The target was holo-[acyl-carrier-protein] synthase from a Marinimicrobia bacterium.

Target sequence: MMFIGTDIVDVSRIDLLRKKYNLSFLCRVFSNNEINIVQKKDIKVRSIHYSGKFAAKEAAKKALMSAGLVNNIFFKNIEILNKYNGEPYIIINNNFNKDIIKDFKVSISHTNNYAIANTILQLV

Starting nanobody, numbered sequentially along the chain: QVQLVESGGGLVQAGGSLRLSCAASGFTYRVWRMEWYRQAPGKEREGLAYIYTDGHGTRYADSVKGRFTISRDNAKNTVYLQMNSLKPEDTAVYYCNVLERVTEGFAFKYWGQGTQVTVSA

The predicted pose of the binder on its target:
């Protein structure tokens, strides 16, 4: 059984939230690891990369909810980190029944204006 | 059940050293990455160091680079943090966490309960 999550994010909205709330916004949504990854990038592209991770968190949440694995989950409990080769991967900090998950994949793409993420959740 | 047990915390004078340990057990899948964090009163939890179990090495935060060393047991599932040249600013609760890798794209994260480190002037 496979479940798909998709989300698209307007980069300008993320940029506005960062300007208005700065660290308060970032710490509410993103983990320290996620912030550290994005903060290493050129300042001009940080909102783009935050938007990508935000879209990925939304897409992952949608896939989990569609599979009936969670009713709700906080964004900080879904981390989108990078492998040593740069590929994104999903970390879940929540104790639901993990033994029924065969695989969980994420892909992220963006322009200057929009970020999109897709997730595929495969159950055993 | 996954269990993480931190130990080795305590009171030490500035300039001193401590070694923290985190013993991890109860995993169904492979332990992939082990990490150390700390949290001082009123502050956000800060990532300090992590180590991959598959040979991809270690990483350190700038605040502790050169003073702290992360390592793990050859038998795996135990991670250490050697803390040298300790400063009063290092006073915090120190936490380990572990990433259990289910697939190439997916992991679970588990946290320990923490161990107190206090550095006196």
């Amino acid at each position: 059984m496979m479940f798909i999550g998709t989300d698209i994010v307007d980069v300008s909205r993320i940029d506005l939230l960062r300007k208005k709330y700065n660290l308060s916004f970032l710490c509410r949504v993103f983990s320290n690891n996620e912030i550290n990854i994005v903060q290493k990038k050129d300042i001009k592209v940080r909102s783009i990369h935050y938007s990508g991770k935000f879209a990925a968190k939304e897409a992952a949440k949608k896939a989990l909810m569609s599979a009936g694995l969670v009713n709700n989950i906080f964004f900080k409990n879904i981390e989108i980190l990078n492998k040593y080769n740069g590929e994104p991967y999903i970390i879940i900090n929540n104790n639901f029944n993990k033994d029924i998950i065969k695989d969980f994949k994420v892909s992220i793409s963006h322009t200057n204006n929009y970020a999109i993420a897709n997730t595929i959740l495969q159950l055993v | 059940q996954v269990q993480l047990v931190e130990s080795g915390g305590g009171l030490v004078q500035a300039g001193g050293s401590l070694r923290l340990s985190c013993a991890a057990s109860g995993f169904t899948y492979r332990v992939w990455r082990m990490e150390w964090y700390r949290q001082a009163p009123g502050k956000e939890r800060e990532g300090l160091a992590y180590i991959y179990t598959d040979g991809h090495g270690t990483r350190y935060a700038d605040s502790v680079k050169g003073r702290f060393t992360i390592s793990r047991d050859n038998a795996k599932n135990t991670v250490y943090l050697q803390m040298n040249s300790l400063k009063p600013e290092d006073t915090a609760v120190y936490y380990c966490n572990v990433l259990e890798r289910v697939t190439e794209g997916f992991a679970f994260k588990y946290w320990g309960q923490g161990t107190q480190v206090t550095v006196s002037a």

All structures and binding changes described here were computed, and none was checked by measurement.

## Variant 1: A107P

In the binder's CDR3 loop, Ala107 formed backbone hydrogen bonds with Ile90 and Ile92, on a strand of the target. With proline there, the nanobody was predicted to bind far worse than the starting design.

No reliable bound structure emerged. Proline lacks a backbone NH and restricts the chain's shape, so it probably disrupted the pairing with that strand.

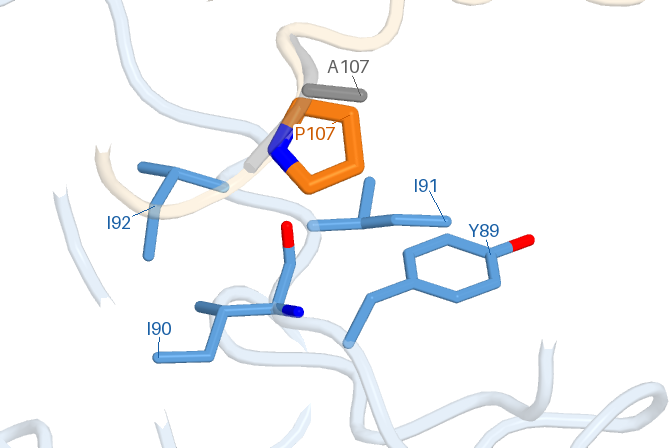
A107P laid onto the starting pose, with the old side chain gray, the new one orange and target residues Tyr89 to Ile92 blue. The close-ups each come from a single predicted structure, whose polar contacts are dashed; the text counts only contacts that most of the models share.

## Variant 2: G105S

Nearby, the binder's Gly105 hydrogen-bonded to the target's Ile90, backbone to backbone. The serine variant was predicted to bind better and became the current lead.

Serine kept that bond while resting against and hydrogen-bonding to the target's Lys105. Its small hydroxyl group seemed to add a polar contact without upsetting the pairing.

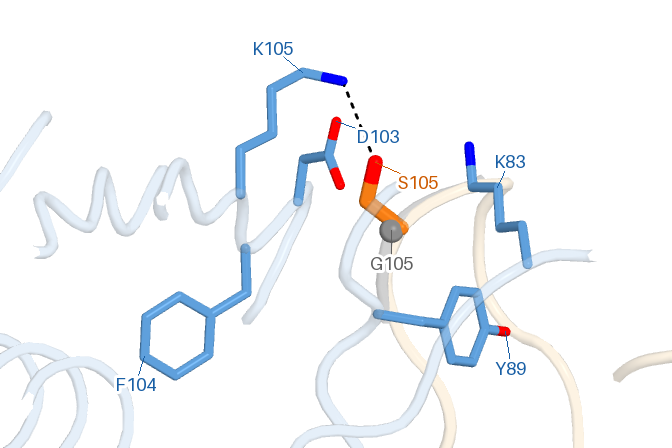
G105S with target residues Lys83, Tyr89 and Asp103 to Lys105.

## Variant 3: T103E

Thr103 in CDR3 lay against the target's Asp103 and hydrogen-bonded to it, while its backbone bonded to the target's Tyr89. Glutamate was predicted to bind far worse than the current lead.

The complex could not be modelled with confidence. A likely cause was repulsion between the new negative charge and Asp103.

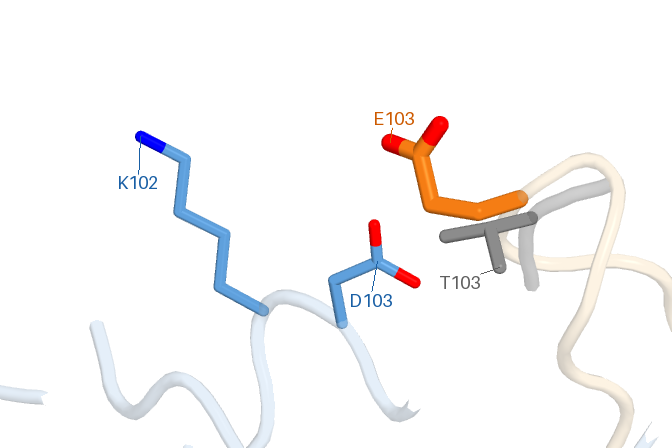
T103E beside the target's Lys102 and Asp103.

## Variant 4: R101E

Arg101, also in CDR3, only grazed the target's Lys83 and Tyr89. Swapping it for glutamate gave a variant predicted to bind better, which took over as the lead.

Glu101 formed a salt bridge with Lys83, and the backbone of the binder's Gly47 gained a hydrogen bond to the target's Asn32. The reversal plausibly turned repulsion between positive charges into attraction.

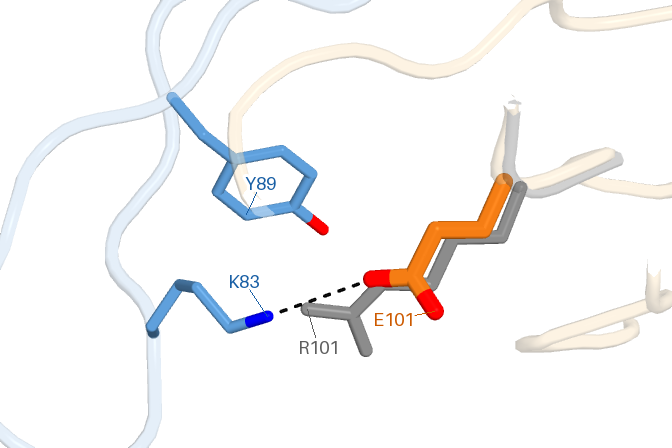
R101E with the target's Lys83 and Tyr89.

## Variant 5: T28R

In CDR1, Thr28 made only glancing contact with the target's Lys98 and Asp99. Arginine was predicted to bind about as well, so the lead stayed unchanged.

Arg28 made a salt bridge with Asp99, but the binder's Gly47 lost its bond to Asn32. These changes may have cancelled out, or the new bridge may have been too exposed to water to matter.

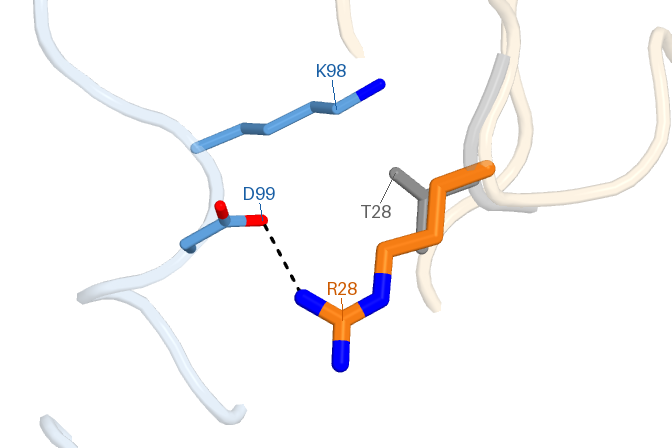
T28R near the target's Lys98 and Asp99.

## Variant 6: V102F

Val102 in CDR3 had no consistent contact with the target. A swap to phenylalanine was predicted to bind worse.

The ring settled against the target's Lys98 and no contacts were lost elsewhere, so the contacts did not explain the decline.

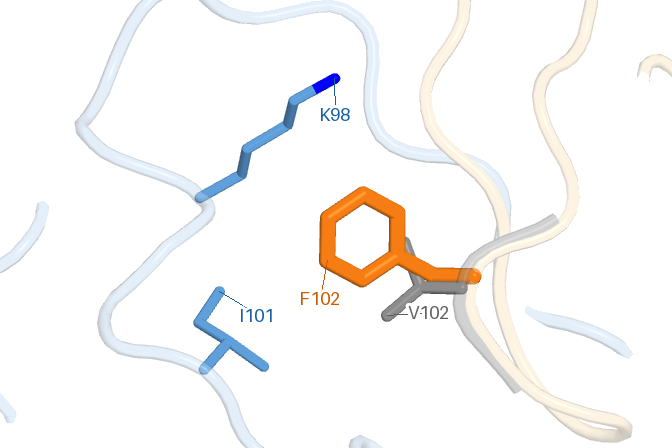
V102F with the target's Lys98 and Ile101.

## Variant 7: A107F

Besides pairing with the target strand, the binder's Ala107 nestled against Tyr89 in the current lead. The phenylalanine variant was predicted to bind worse.

Phe107 kept the backbone bonds and touched both Tyr89 and Ile91. However, the binder's Trp32 and His56 came away from the target's Tyr89 and Tyr84, respectively, and the bond to Asn32 moved from the binder's Gly47 to Arg45. The bulky ring probably nudged the nanobody out of position.

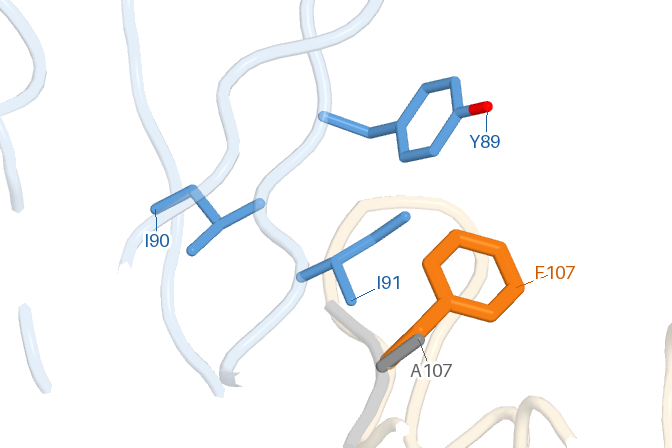
A107F against the target's Tyr89, Ile90 and Ile91.

## Variant 8: D54L

Asp54 in CDR2 hydrogen-bonded to the target's Tyr84. With leucine in its place, the design was predicted to bind worse.

Leu54 found no lasting contact, and the bond to the target's Asn32 again passed from Gly47 to Arg45. Trading a hydrogen bond for an unpartnered hydrophobic group was the likely cost.

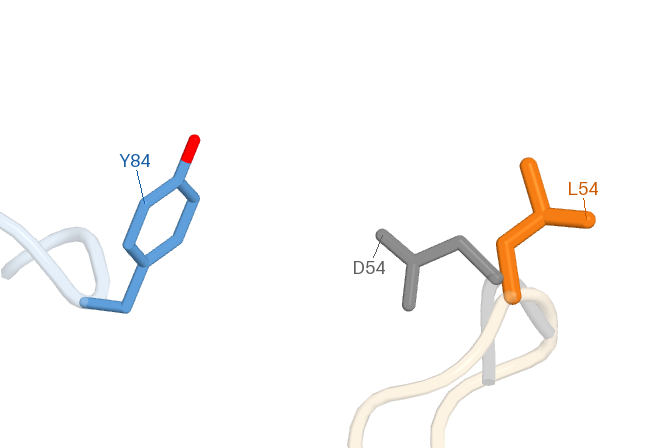
D54L beside the target's Tyr84.

## Variant 9: L99P

Leu99 in CDR3 leaned on the target's Ile91. Proline here was predicted to bind far worse.

The prediction yielded no trustworthy complex. Proline may have both removed a hydrophobic contact and distorted the base of the loop.

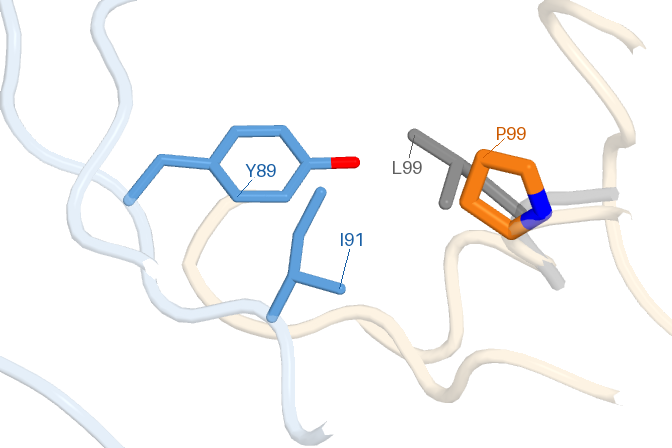
L99P with the target's Tyr89 and Ile91.

## Variant 10: F108I

The ring of Phe108 in CDR3 lay against the target's Ile92, Phe96 and Lys98. Isoleucine was predicted to bind better, and this variant became the lead.

Ile108 retained only the Lys98 contact, so the contacts alone did not account for the gain. A smaller hydrophobic side chain may have fitted more comfortably beside the paired backbone.

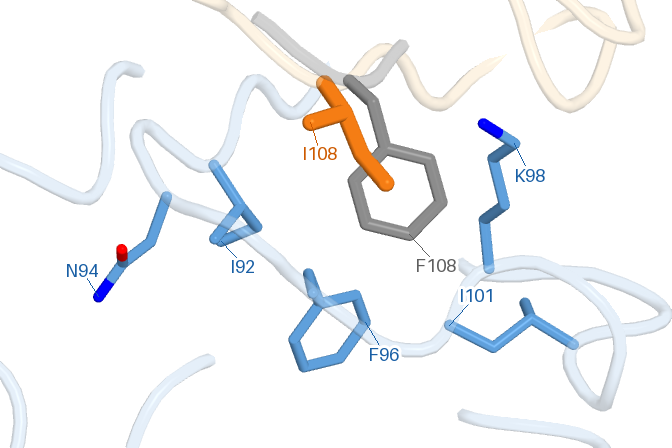
F108I among the target's Ile92, Asn94, Phe96, Lys98 and Ile101.

## Variant 11: Y29D

Tyr29 in CDR1 rested on the target's Lys98. The aspartate variant was predicted to bind worse than the current lead.

Asp29 formed a salt bridge with Lys98, and the binder's Thr28 and Thr103 gained hydrogen bonds to Lys98 and Asp103, respectively. Yet the binder's Tyr110 lost its bond to Lys98. The ring may have held the lysine in place in a way that charge could not.

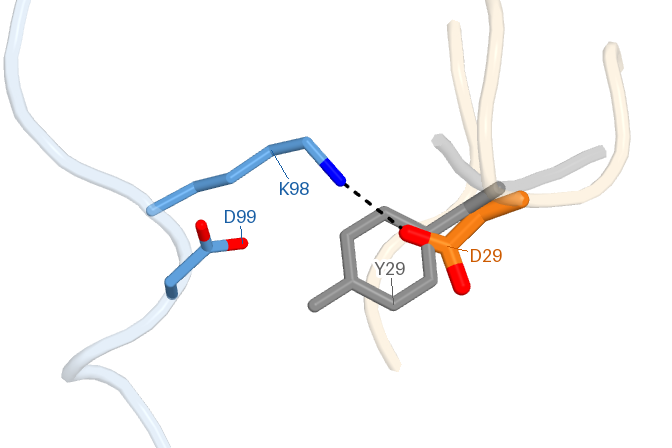
Y29D with the target's Lys98 and Asp99.

## Variant 12: E104K

Glu104 in CDR3 hydrogen-bonded through its backbone to the target's Lys83. Reversing its charge left predicted binding essentially unchanged, and the lead was kept.

The backbone bond survived, and the binder's Thr103 gained a bond to the target's Asp103. The side chain's charge probably mattered little because the backbone made the contact.

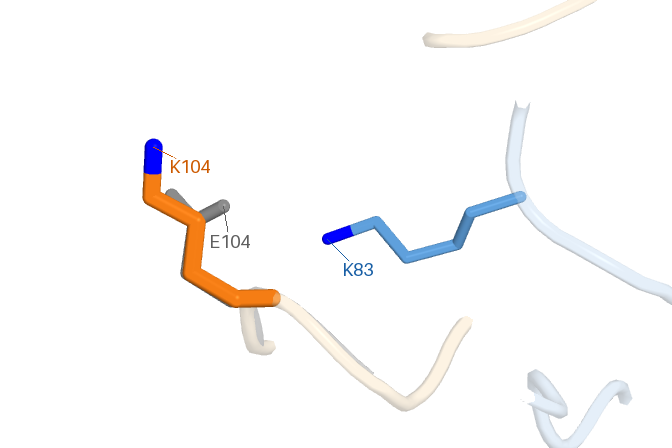
E104K near the target's Lys83.

## Variant 13: I108L

The lead's Ile108 touched the target's Lys98. Leucine was predicted to bind about equally well and was not carried forward.

Leu108 reached Ile92 and Phe96 as well as Lys98, and the binder's Glu44 gained a salt bridge with the target's Lys76. With isoleucine and leucine level, and isoleucine ahead of phenylalanine, size or shape seemed more important than added contacts.

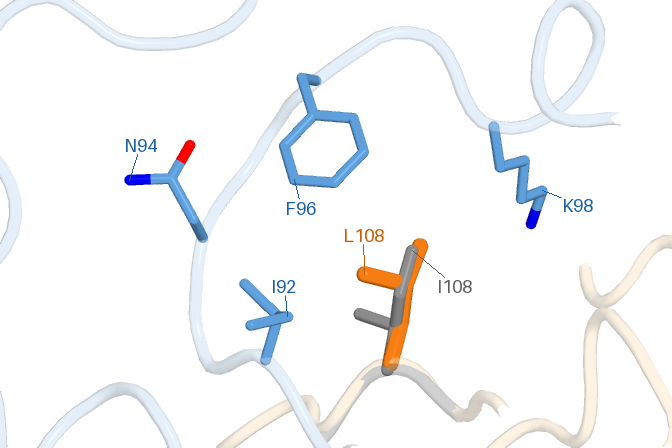
I108L among the target's Ile92, Asn94, Phe96 and Lys98.

## Variant 14: Y29S

This swap put serine in place of the binder's Tyr29, whose ring lay on the target's Lys98. The result was predicted to bind worse.

Serine scarcely reached the lysine. The binder's Tyr110 again lost its bond to Lys98, while Thr103 gained one to Asp103. Serine was probably too short to support the lysine.

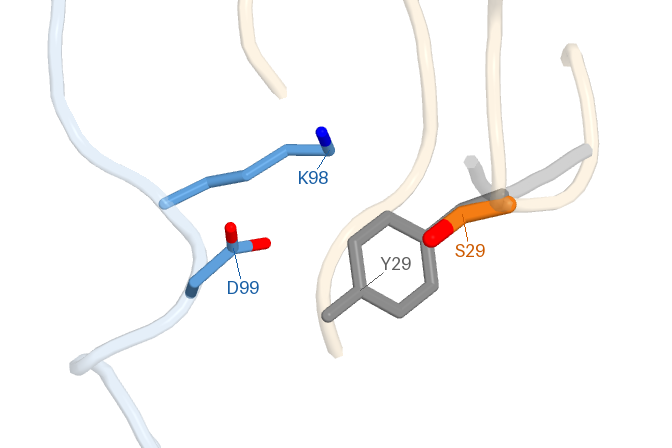
Y29S with the target's Lys98 and Asp99.

## Variant 15: Y50D

Tyr50 in CDR2 just brushed the target's Asn33. Aspartate there was predicted to bind worse.

Asp50 had no stable contact, and the binder's Glu101 lost both its hydrogen bond and its packing with the target's Tyr89. Tyr50 may have helped indirectly, by supporting the shape of the binding surface.

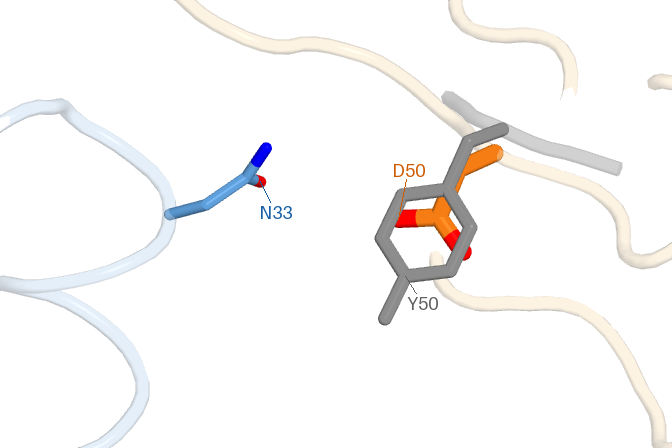
Y50D near the target's Asn33.

## Variant 16: K109H

Lys109 in CDR3 formed a salt bridge with the target's Glu79, lay along Ile91 and Asn93, and paired its backbone with Ile92. The histidine variant was predicted to bind far worse.

His109 kept the packing and pairing but offered Glu79 only a hydrogen bond. Elsewhere, the binder's Arg33 and Glu35 lost their bonds to the target's Asn33 and Glu101 stopped resting on Tyr89, although Thr103 gained contact with Asp103. Shorter and mostly uncharged, histidine probably could not replace lysine as an anchor.

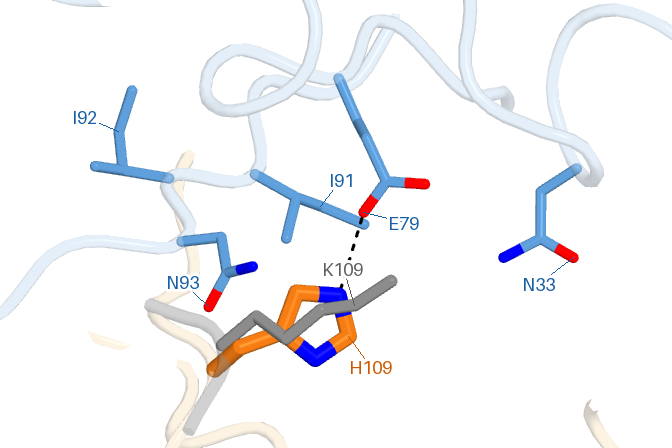
K109H with the target's Asn33, Glu79 and Ile91 to Asn93.

## Variant 17: Y29G

Glycine removed the binder's Tyr29 side chain from its place against the target's Lys98. This variant was predicted to bind worse.

Gly29 made no persistent contact. The binder's Tyr110 lost its Lys98 bond and Glu101 its packing against Tyr89, while Thr103 gained a bond to Asp103. Every swap at position 29 cost the Tyr110 bond, suggesting that the ring helped position Lys98.

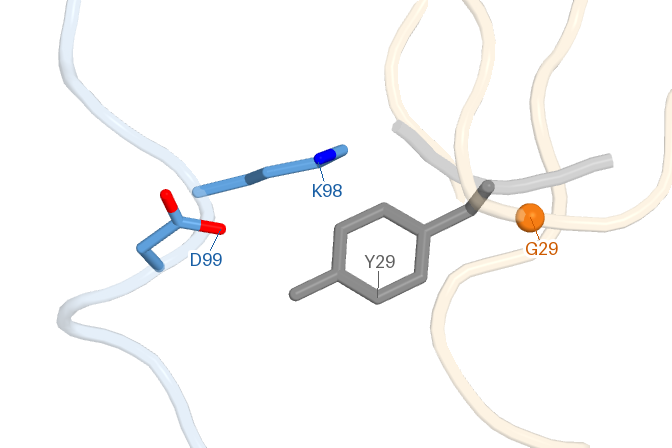
Y29G with the target's Lys98 and Asp99.

## The resulting design

The best design was variant 10, which carried G105S, R101E and F108I. It had a confidently modelled interface and was predicted to bind far better than the starting nanobody.

Final sequence: QVQLVESGGGLVQAGGSLRLSCAASGFTYRVWRMEWYRQAPGKEREGLAYIYTDGHGTRYADSVKGRFTISRDNAKNTVYLQMNSLKPEDTAVYYCNVLEEVTESFAIKYWGQGTQVTVSA

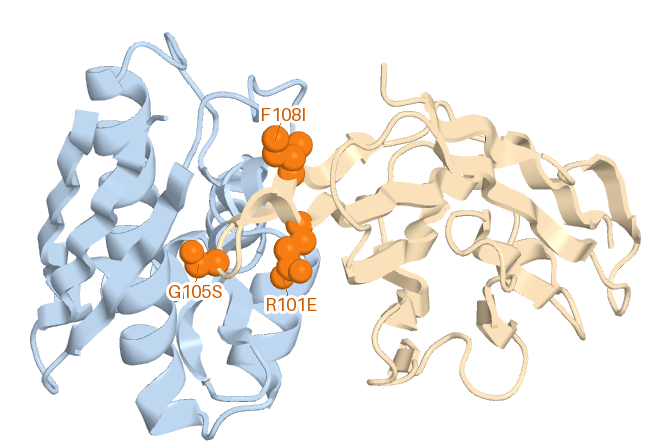
The whole final complex, with the target pale blue, the binder pale orange and the changed side chains as orange spheres.

## What this target wants

The predictions favored a CDR3 that paired with the target's Ile90 and Ile92 through the backbone of binder positions 105, 107 and 109. Along that stretch, they favored serine at 105, a small residue at 107, a medium-sized aliphatic one at 108 and lysine at 109, facing the target's Glu79. The binder's Leu99 covered Ile91, and Phe106, which was never varied, sat among the target's Ile90, Ile92, Phe96, Ile101 and Phe104.

Around this core, the models preferred glutamate at binder position 101, near the target's Lys83 and Tyr89, and tyrosine at 29, against Lys98, which the binder's Glu100 and Tyr110 also engaged. They favored keeping the binder's Thr103, Tyr50 and Asp54, and tolerated the charge changes tried at 28 and 104.

The predictions argued against proline at binder positions 99 or 107, an acid at 103, histidine at 109 and phenylalanine at 102 or 107. Extra contacts did not reliably improve predicted binding, especially when existing ones were lost in exchange.